# Mutating a nanobody against phosphoribosylpyrophosphate synthetase

The target was phosphoribosylpyrophosphate synthetase from an Acidimicrobiia bacterium.

Target sequence: MTDGSEMETLSAAVARLQAVGYTGNWYAGDDGDLVCEACGAHFEVTTMHVDETVRFEGMSDPADESILYALSTDDGHKGLYSTTFGAEMPAGDVAVIRAIRVNQQ

Starting nanobody, numbered sequentially along the chain: QVQLVESGGGLVQAGGSLRLSCAASGSTSNINKMGWYRQAPGKQRELVAVIRIGSPAIYADSVEGRSTISSDNAKNTVYLQLSSLKPEDTAVYYCNAKARGEYDPSPLIEYWGQGTQVTVSS

Backbone model:
Amino acid sequence: MTDGSEMETLSAAVARLQAVGYTGNWYAGDDGDLVCEACGAHFEVTTMHVDETVRFEGMSDPADESILYALSTDDGHKGLYSTTFGAEMPAGDVAVIRAIRVNQQ
Amino acid sequence: QVQLVESGGGLVQAGGSLRLSCAASGSTSNINKMGWYRQAPGKQRELVAVIRIGSPAIYADSVEGRSTISSDNAKNTVYLQLSSLKPEDTAVYYCNAKARGEYDPSPLIEYWGQGTQVTVSS
Repeated sequence: MTDGSEMETLSAAVARLQAVGYTGNWYAGDDGDLVCEACGAHFEVTTMHVDETVRFEGMSDPADESILYALSTDDGHKGLYSTTFGAEMPAGDVAVIRAIRVNQQ
Repeated sequence: QVQLVESGGGLVQAGGSLRLSCAASGSTSNINKMGWYRQAPGKQRELVAVIRIGSPAIYADSVEGRSTISSDNAKNTVYLQLSSLKPEDTAVYYCNAKARGEYDPSPLIEYWGQGTQVTVSS
């Protein structure tokens, strides 16, 4: 192991990030926004900061990849968004991922 | 405050076409995106199409290939062209806008039009 790193599980990453304040949860709306799971409010992806990205391979199908994003806004919202890549990725998740990757340039 | 005024709905035969318009007025400088949703009787409201500056339009699978959303930014107006209409396209079509708040830019504030009926007959 050249870097000495151990692969972090999804549940471990979620717990770690929640412990440092990423306690909100977002899902991709069908219009390409991130939607607050608790309240239904829409967040504009292009104004959010990607503080950390964690990637996971699918256990049952290695071609599937799961991604976890720790996101924040300038006005203090912090939370998590995760999704799985695959042939049936919803259009909203595609739009959100594209917007996130543009912001990471 | 944003006000949305829809037009262009009506009765049309299957295979026909309609163009819906939505004009936004009021405090329009903070609008992030505009789009169209529809609700058929007994069903949940669903996305039809949405457009924002700098991004490809997003279309629901049920209308992809049969719809085009476009905007005239000088008029703060969004258009939805529907073609090859089917009876299952019968619904109330609602214009939607999402805007940044003046005090808190997150989350976005939603605005809805009153809706326009589209009825597709066999």

All structures and effects described here were computed rather than measured, and real binding may differ.

## Lysine 98 to asparagine

Changing lysine 98 to asparagine in the starting design, which served as the current lead, shifted predicted binding sharply for the worse. Lys98, in CDR3, had formed a salt bridge with the target's Asp31 and rested against its His42. With asparagine there, the nanobody could not be placed reliably on the target. The shorter, neutral side chain probably lacked both the reach and the charge to hold the aspartate.

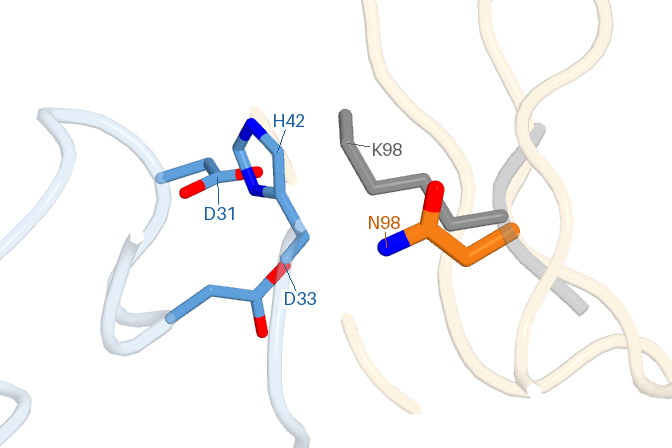
Lysine 98 to asparagine, overlaid on the earlier pose near target Asp31, Asp33 and His42, with the old side chain gray, the new one orange and target residues blue. Each close-up shows one of several predicted models, with close polar atoms joined by dashes; the text follows the consensus of the predictions, so the two can differ.

## Glutamate 110 to phenylalanine

Predicted binding by the glutamate 110 to phenylalanine variant trailed far behind that of the current lead. This CDR3 glutamate had only grazed the target's His42, yet the variant had no dependable binding mode. So slight a contact did not explain so large a loss.

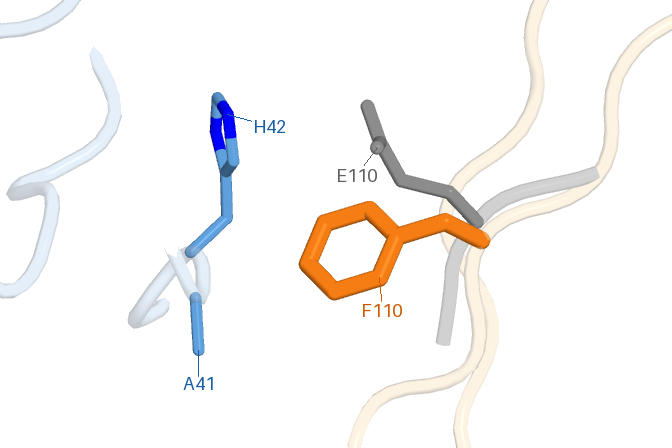
Glutamate 110 to phenylalanine, overlaid on the earlier pose beside target Ala41 and His42.

## Lysine 98 to serine and serine 106 to arginine

The computed effect of lysine 98 to serine with serine 106 to arginine was a large reduction in binding. The pair removed the charge facing the target's Asp31 and put a long side chain where Ser106, also in CDR3, had nestled against target Phe43. No convincing complex emerged. Losing the lysine might have been enough, so the arginine could not be judged separately.

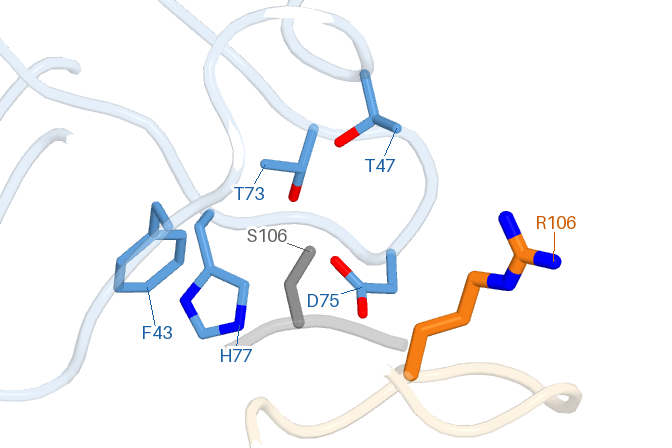
Serine 106 to arginine, overlaid on the earlier pose among target Phe43, Thr47, Thr73, Asp75 and His77.

## Lysine 33 to tyrosine and arginine 100 to valine

Together, lysine 33 to tyrosine and arginine 100 to valine appeared to impair predicted binding severely. In CDR1, Lys33 had hydrogen-bonded to the backbone of the target's Asp31 and paired with its Asp33. In CDR3, Arg100 had formed a salt bridge with target Glu44. The variant's position on the target was uncertain. Stripping positive charge from opposite an acidic surface was a plausible cause, though neither mutation was tested alone.

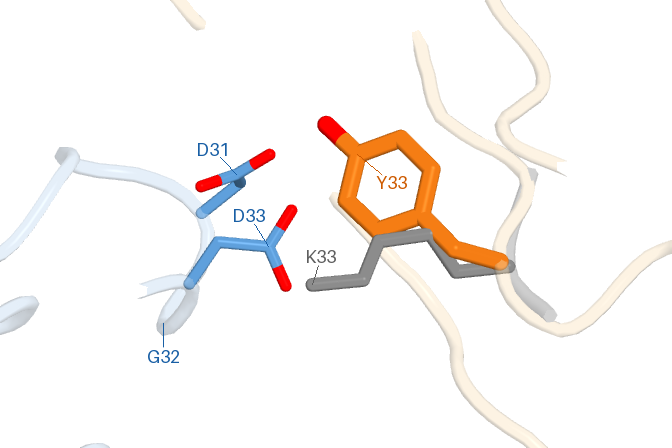
Lysine 33 to tyrosine, overlaid on the earlier pose near target Asp31, Gly32 and Asp33.

## Valine 50 to alanine and leucine 108 to isoleucine

Introducing valine 50 to alanine and leucine 108 to isoleucine was expected to lower binding greatly. Val50, in CDR2, had packed against the target's Asp31. Leu108, in CDR3, had lain across target His42 and Glu44 and shared a main-chain hydrogen bond with His42. Both mutations kept the side chains nonpolar, but the complex was no longer well defined, suggesting that shape mattered at one or both sites.

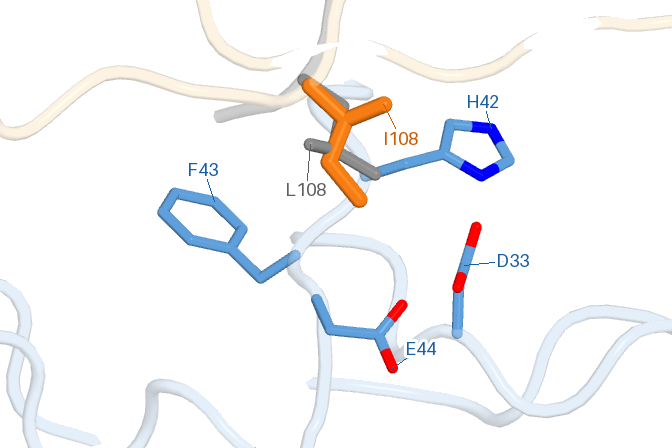
Leucine 108 to isoleucine, shown with target Asp33, His42, Phe43 and Glu44.

## Serine 106 to proline and leucine 108 to glutamine

Placing serine 106 to proline and leucine 108 to glutamine in the current lead made predicted binding much less favorable. The original residues had covered the target's His42, Phe43 and Glu44, and the variant found no reliable seat. Proline restricts the backbone, while glutamine puts a polar amide in place of a hydrophobic tip. Either could have disturbed this stretch of CDR3.

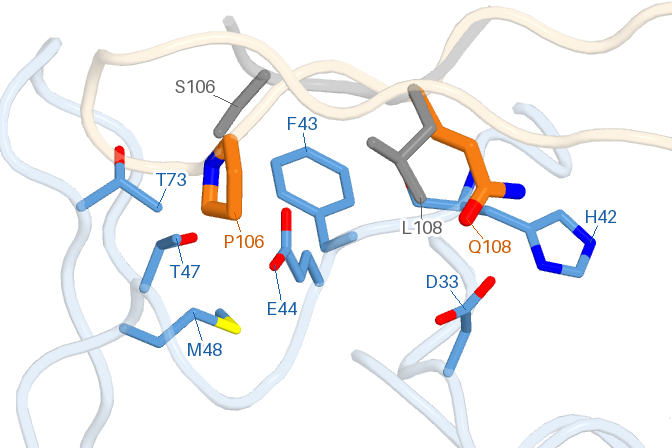
Leucine 108 to glutamine and serine 106 to proline, overlaid on the earlier pose around target His42, Phe43, Glu44 and Thr47.

## Lysine 98 to aspartate and serine 106 to methionine

The variant carrying lysine 98 to aspartate and serine 106 to methionine fell far short of the current lead in modelled binding. An acid now replaced the lysine that had paired with the target's Asp31, and a bulkier residue replaced the serine against its Phe43. The docking was unreliable. Charge repulsion was a likely contributor, and it obscured any effect of the methionine.

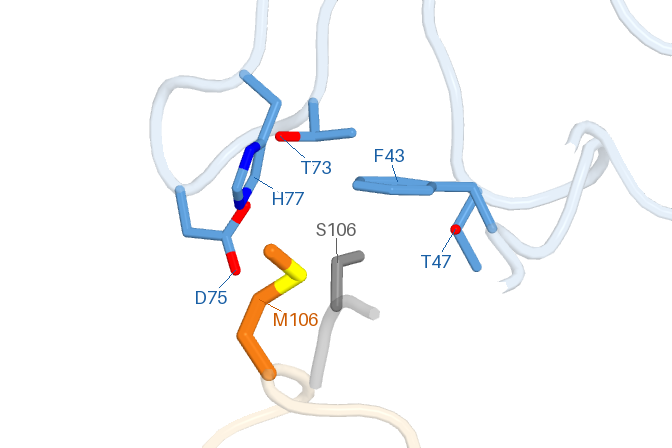
Serine 106 to methionine, overlaid on the earlier pose among target Phe43, Thr47, Thr73, Asp75 and His77.

## Isoleucine 58 to methionine and arginine 100 to phenylalanine

Judged against the current lead, isoleucine 58 to methionine with arginine 100 to phenylalanine had a roughly neutral effect on predicted binding. Met58, in CDR2, kept the isoleucine's contact with the target's Asp31 and also reached its Ala95. Phe100 gave up the salt bridge to target Glu44 but packed against that residue and Thr47.

Meanwhile, the nanobody's Arg52 picked up a salt bridge to Glu44, and its Lys33 settled against Asp31. These gains may have offset the lost pairing. The starting design remained the current lead.

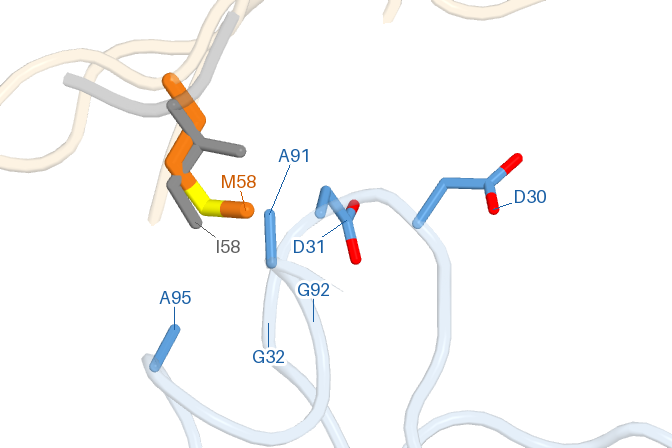
Isoleucine 58 to methionine, shown with target Asp30, Asp31, Gly32 and Ala95.

## Lysine 98 to arginine

Lysine 98 to arginine appeared to improve predicted binding. Whereas the lysine had paired only with the target's Asp31, the arginine bridged both Asp31 and Asp33, and it hydrogen-bonded to His42 while still packing against it. Its broad, flat guanidinium group can engage several partners at once, which probably suited this cluster. A long, positive side chain was also what the asparagine, serine and aspartate variants had all lacked.

Nearby nanobody residues adjusted around the target's Asp31: framework Tyr37 hydrogen-bonded to it, Leu47 packed against it, and Arg52 bonded to its backbone. Lys33 lost its own bond to that backbone and its salt bridge to target Asp33. This variant became the current lead.

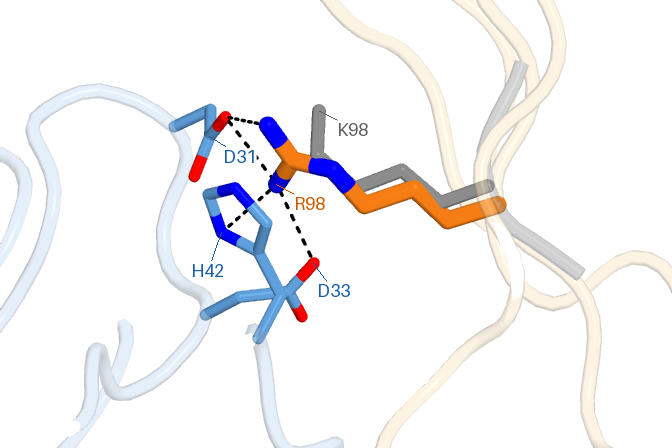
Lysine 98 to arginine, shown with target Asp31, Asp33 and His42.

## Leucine 108 to aspartate

Introducing leucine 108 to aspartate lowered predicted binding steeply. In the current lead, the leucine lay against the target's His42, Phe43 and Glu44, with its main chain bonded to His42. The variant gave no trustworthy arrangement. Aspartate offered less nonpolar surface and would have brought a negative charge close to Glu44, both plausible penalties.

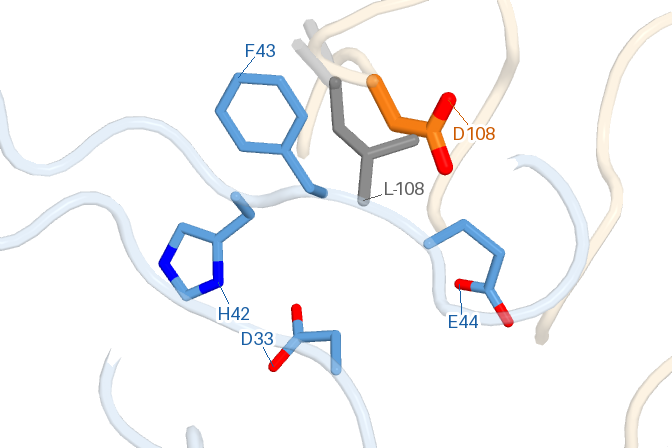
Leucine 108 to aspartate, shown with target Asp33, His42, Phe43 and Glu44.

## Leucine 108 to isoleucine

Leucine 108 to isoleucine, placed alone in the current lead, shifted modelled binding strongly downward. The leucine's contacts along target His42 to Glu44 gave way to an ill-defined complex, although size and hydrophobicity were preserved. Isoleucine branches closer to the backbone, which may have spoiled the packing or the main-chain hydrogen bond. Taken with the glutamine and aspartate variants, this suggested a need for leucine's particular shape.

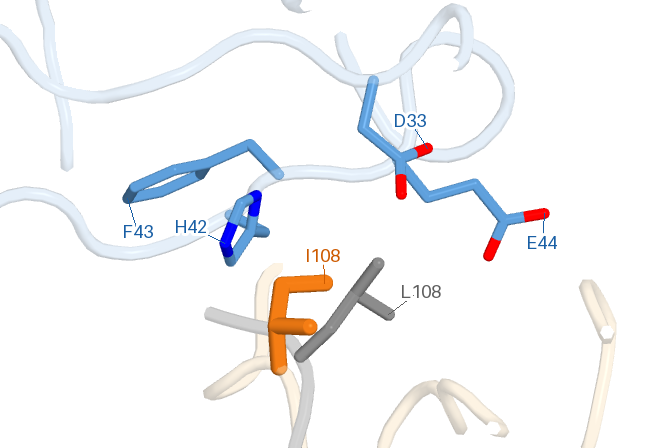
Leucine 108 to isoleucine, overlaid on the earlier pose beside target Asp33, His42, Phe43 and Glu44.

## Asparagine 32 to tyrosine

Computed binding by the asparagine 32 to tyrosine variant lagged far behind that of the current lead. Asn32, in CDR1, had both touched and hydrogen-bonded to the target's Glu44. With tyrosine, the nanobody's placement became uncertain. Tyrosine can donate a hydrogen bond too, but its rigid ring may have been unable to present the hydroxyl to that carboxylate.

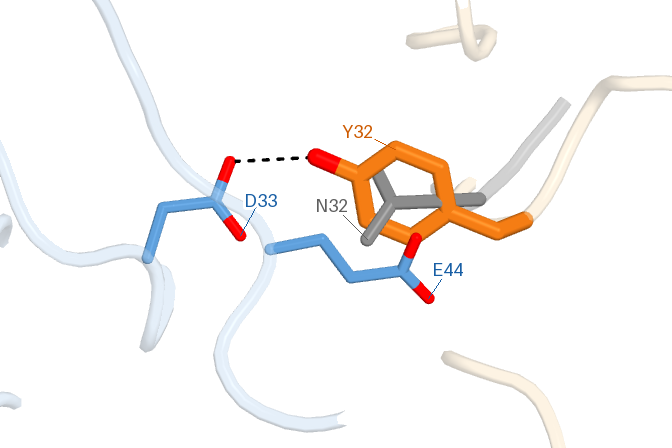
Asparagine 32 to tyrosine, shown with target Asp33 and Glu44.

## Proline 107 to tryptophan

The predicted effect of proline 107 to tryptophan was a large drop in binding. The tryptophan kept this CDR3 position's contacts with the target's Ala41 and Phe43 and extended to its His77. Elsewhere, however, the nanobody's Arg100 lost its salt bridge to target Glu44, Ser106 came off target Phe43, and Lys33 switched from target Asp31 to Asp33.

The nanobody's Arg52 gained a pairing with Glu44 and its Asp104 pressed against target Asp75. The contacts gave no single cause, but the large ring, or the loss of proline's rigidity, may have unsettled the loop.

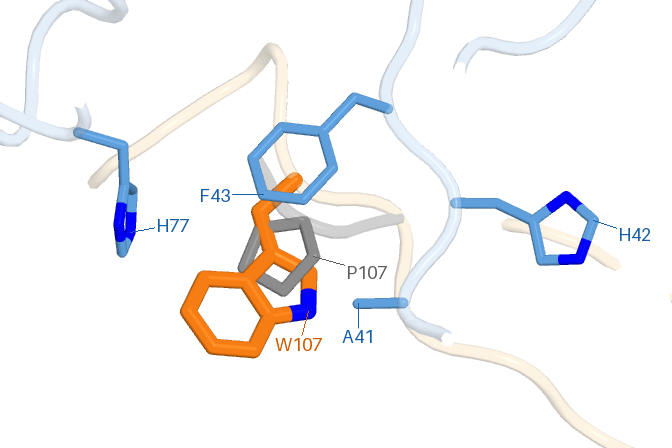
Proline 107 to tryptophan, shown with target Ala41, His42, Phe43 and His77.

## Proline 56 to glutamate and aspartate 104 to asparagine

Proline 56 to glutamate with aspartate 104 to asparagine appeared to have little effect on predicted binding. Position 56, in CDR2, made no lasting target contact with either residue. In CDR3, Asp104 had sat near the like-charged target Asp75, which the neutral asparagine only brushed.

Relieving that repulsion might have helped, but the nanobody's Ser106 lost a hydrogen bond to Asp75. Its Arg52 left the backbone of target Asp31 and paired with Glu44, while its Lys33 regained that backbone and target Asp33. The exchanges seemed to cancel, and neither mutation was kept.

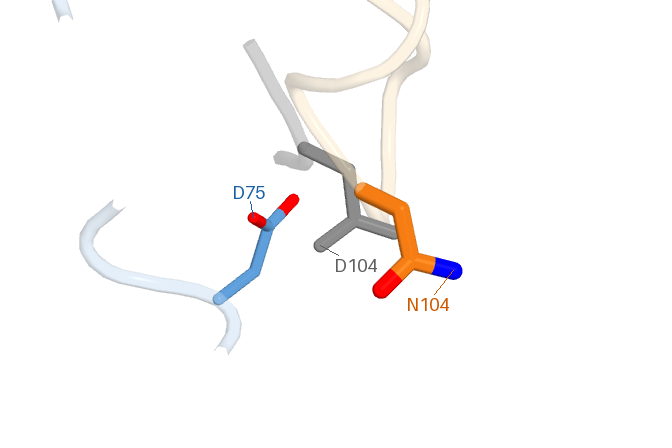
Aspartate 104 to asparagine, shown with target Asp75.

## Proline 56 to glutamate

Introducing proline 56 to glutamate alone left expected binding essentially intact. Like the proline, the glutamate found no persistent partner, although the nanobody's Lys33 recovered its salt bridge to target Asp33. The result implied that asparagine 104 had also been close to neutral in the preceding pair. The current lead was unchanged.

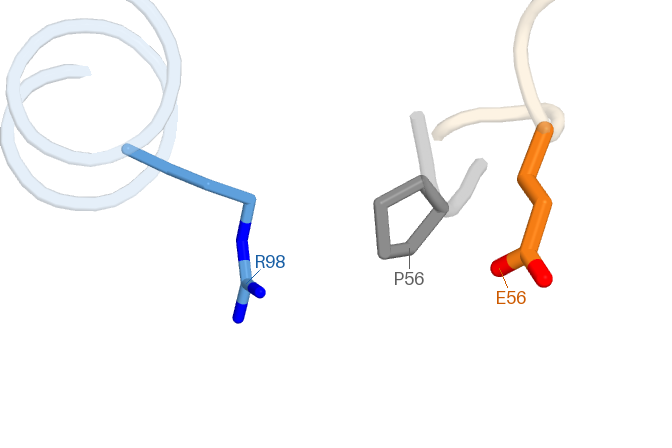
Proline 56 to glutamate, shown with the target's Arg98.

## Asparagine 32 to arginine and aspartate 104 to glutamate

Asparagine 32 to arginine and aspartate 104 to glutamate, placed together in the current lead, shifted predicted binding favorably. Arg32 still packed against the target's Glu44 but replaced the asparagine's hydrogen bond with a salt bridge. Glu104 remained near the like-charged target Asp75, and the nanobody's Arg52 lost a salt bridge to target Asp33.

Unlike tyrosine, arginine offered flexibility and a complementary charge at position 32, making it a plausible source of the gain. Neither mutation was isolated, however, so the credit belonged to the pair, and both were kept.

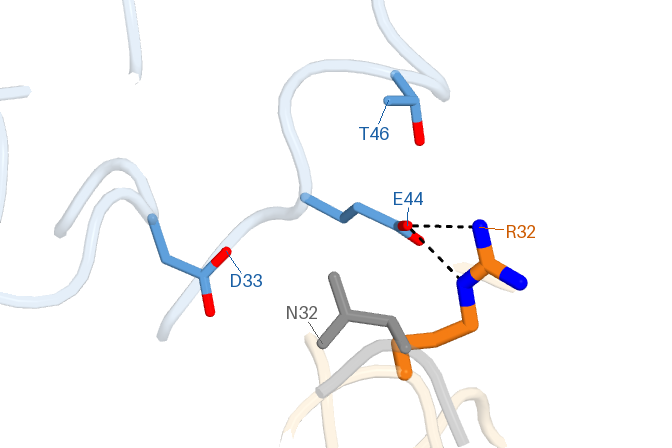
Asparagine 32 to arginine, shown with target Asp33, Glu44 and Thr46.

## The final design and what the target favored

The best design combined lysine 98 to arginine, asparagine 32 to arginine and aspartate 104 to glutamate. Its predicted binding was far better than that of the starting nanobody, although confidence in the modelled interface was only moderate.

Final sequence: QVQLVESGGGLVQAGGSLRLSCAASGSTSNIRKMGWYRQAPGKQRELVAVIRIGSPAIYADSVEGRSTISSDNAKNTVYLQLSSLKPEDTAVYYCNARARGEYEPSPLIEYWGQGTQVTVSS

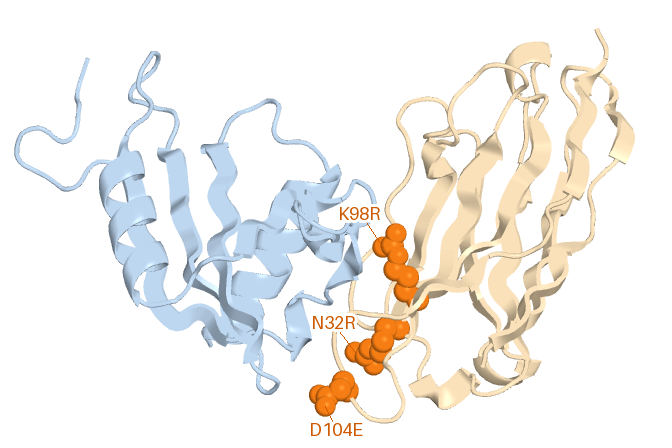
The final complex, with the target pale blue, the nanobody pale orange and the side chains that differ from the start as orange spheres.

The predictions favored long, positive side chains facing the target's acidic residues. The clearest case was arginine at nanobody position 98, spanning target Asp31, Asp33 and His42. Arginines 32 and 100 both paired with target Glu44, although phenylalanine at 100 was tolerated alongside methionine 58. The nanobody's Lys33, Tyr37, Leu47, Val50 and Ile58 surrounded target Asp31, with Arg52 on the neighboring Gly32.

Along the target's strand from Ala41 toward Glu44, the predictions favored keeping the nanobody's Pro107 and Leu108, including the main-chain bond to His42. Ser106 touched target Phe43 and hydrogen-bonded to Asp75, but was only ever replaced alongside other mutations. Positions 56 and 104 accepted the changes tried, and removing the negative charge at 104 brought no evident benefit.

The changes to avoid, on these predictions, were short neutral or acidic residues at 98, bulky aromatics at 32, 107 and 110, and replacements for Leu108, even one as similar as isoleucine.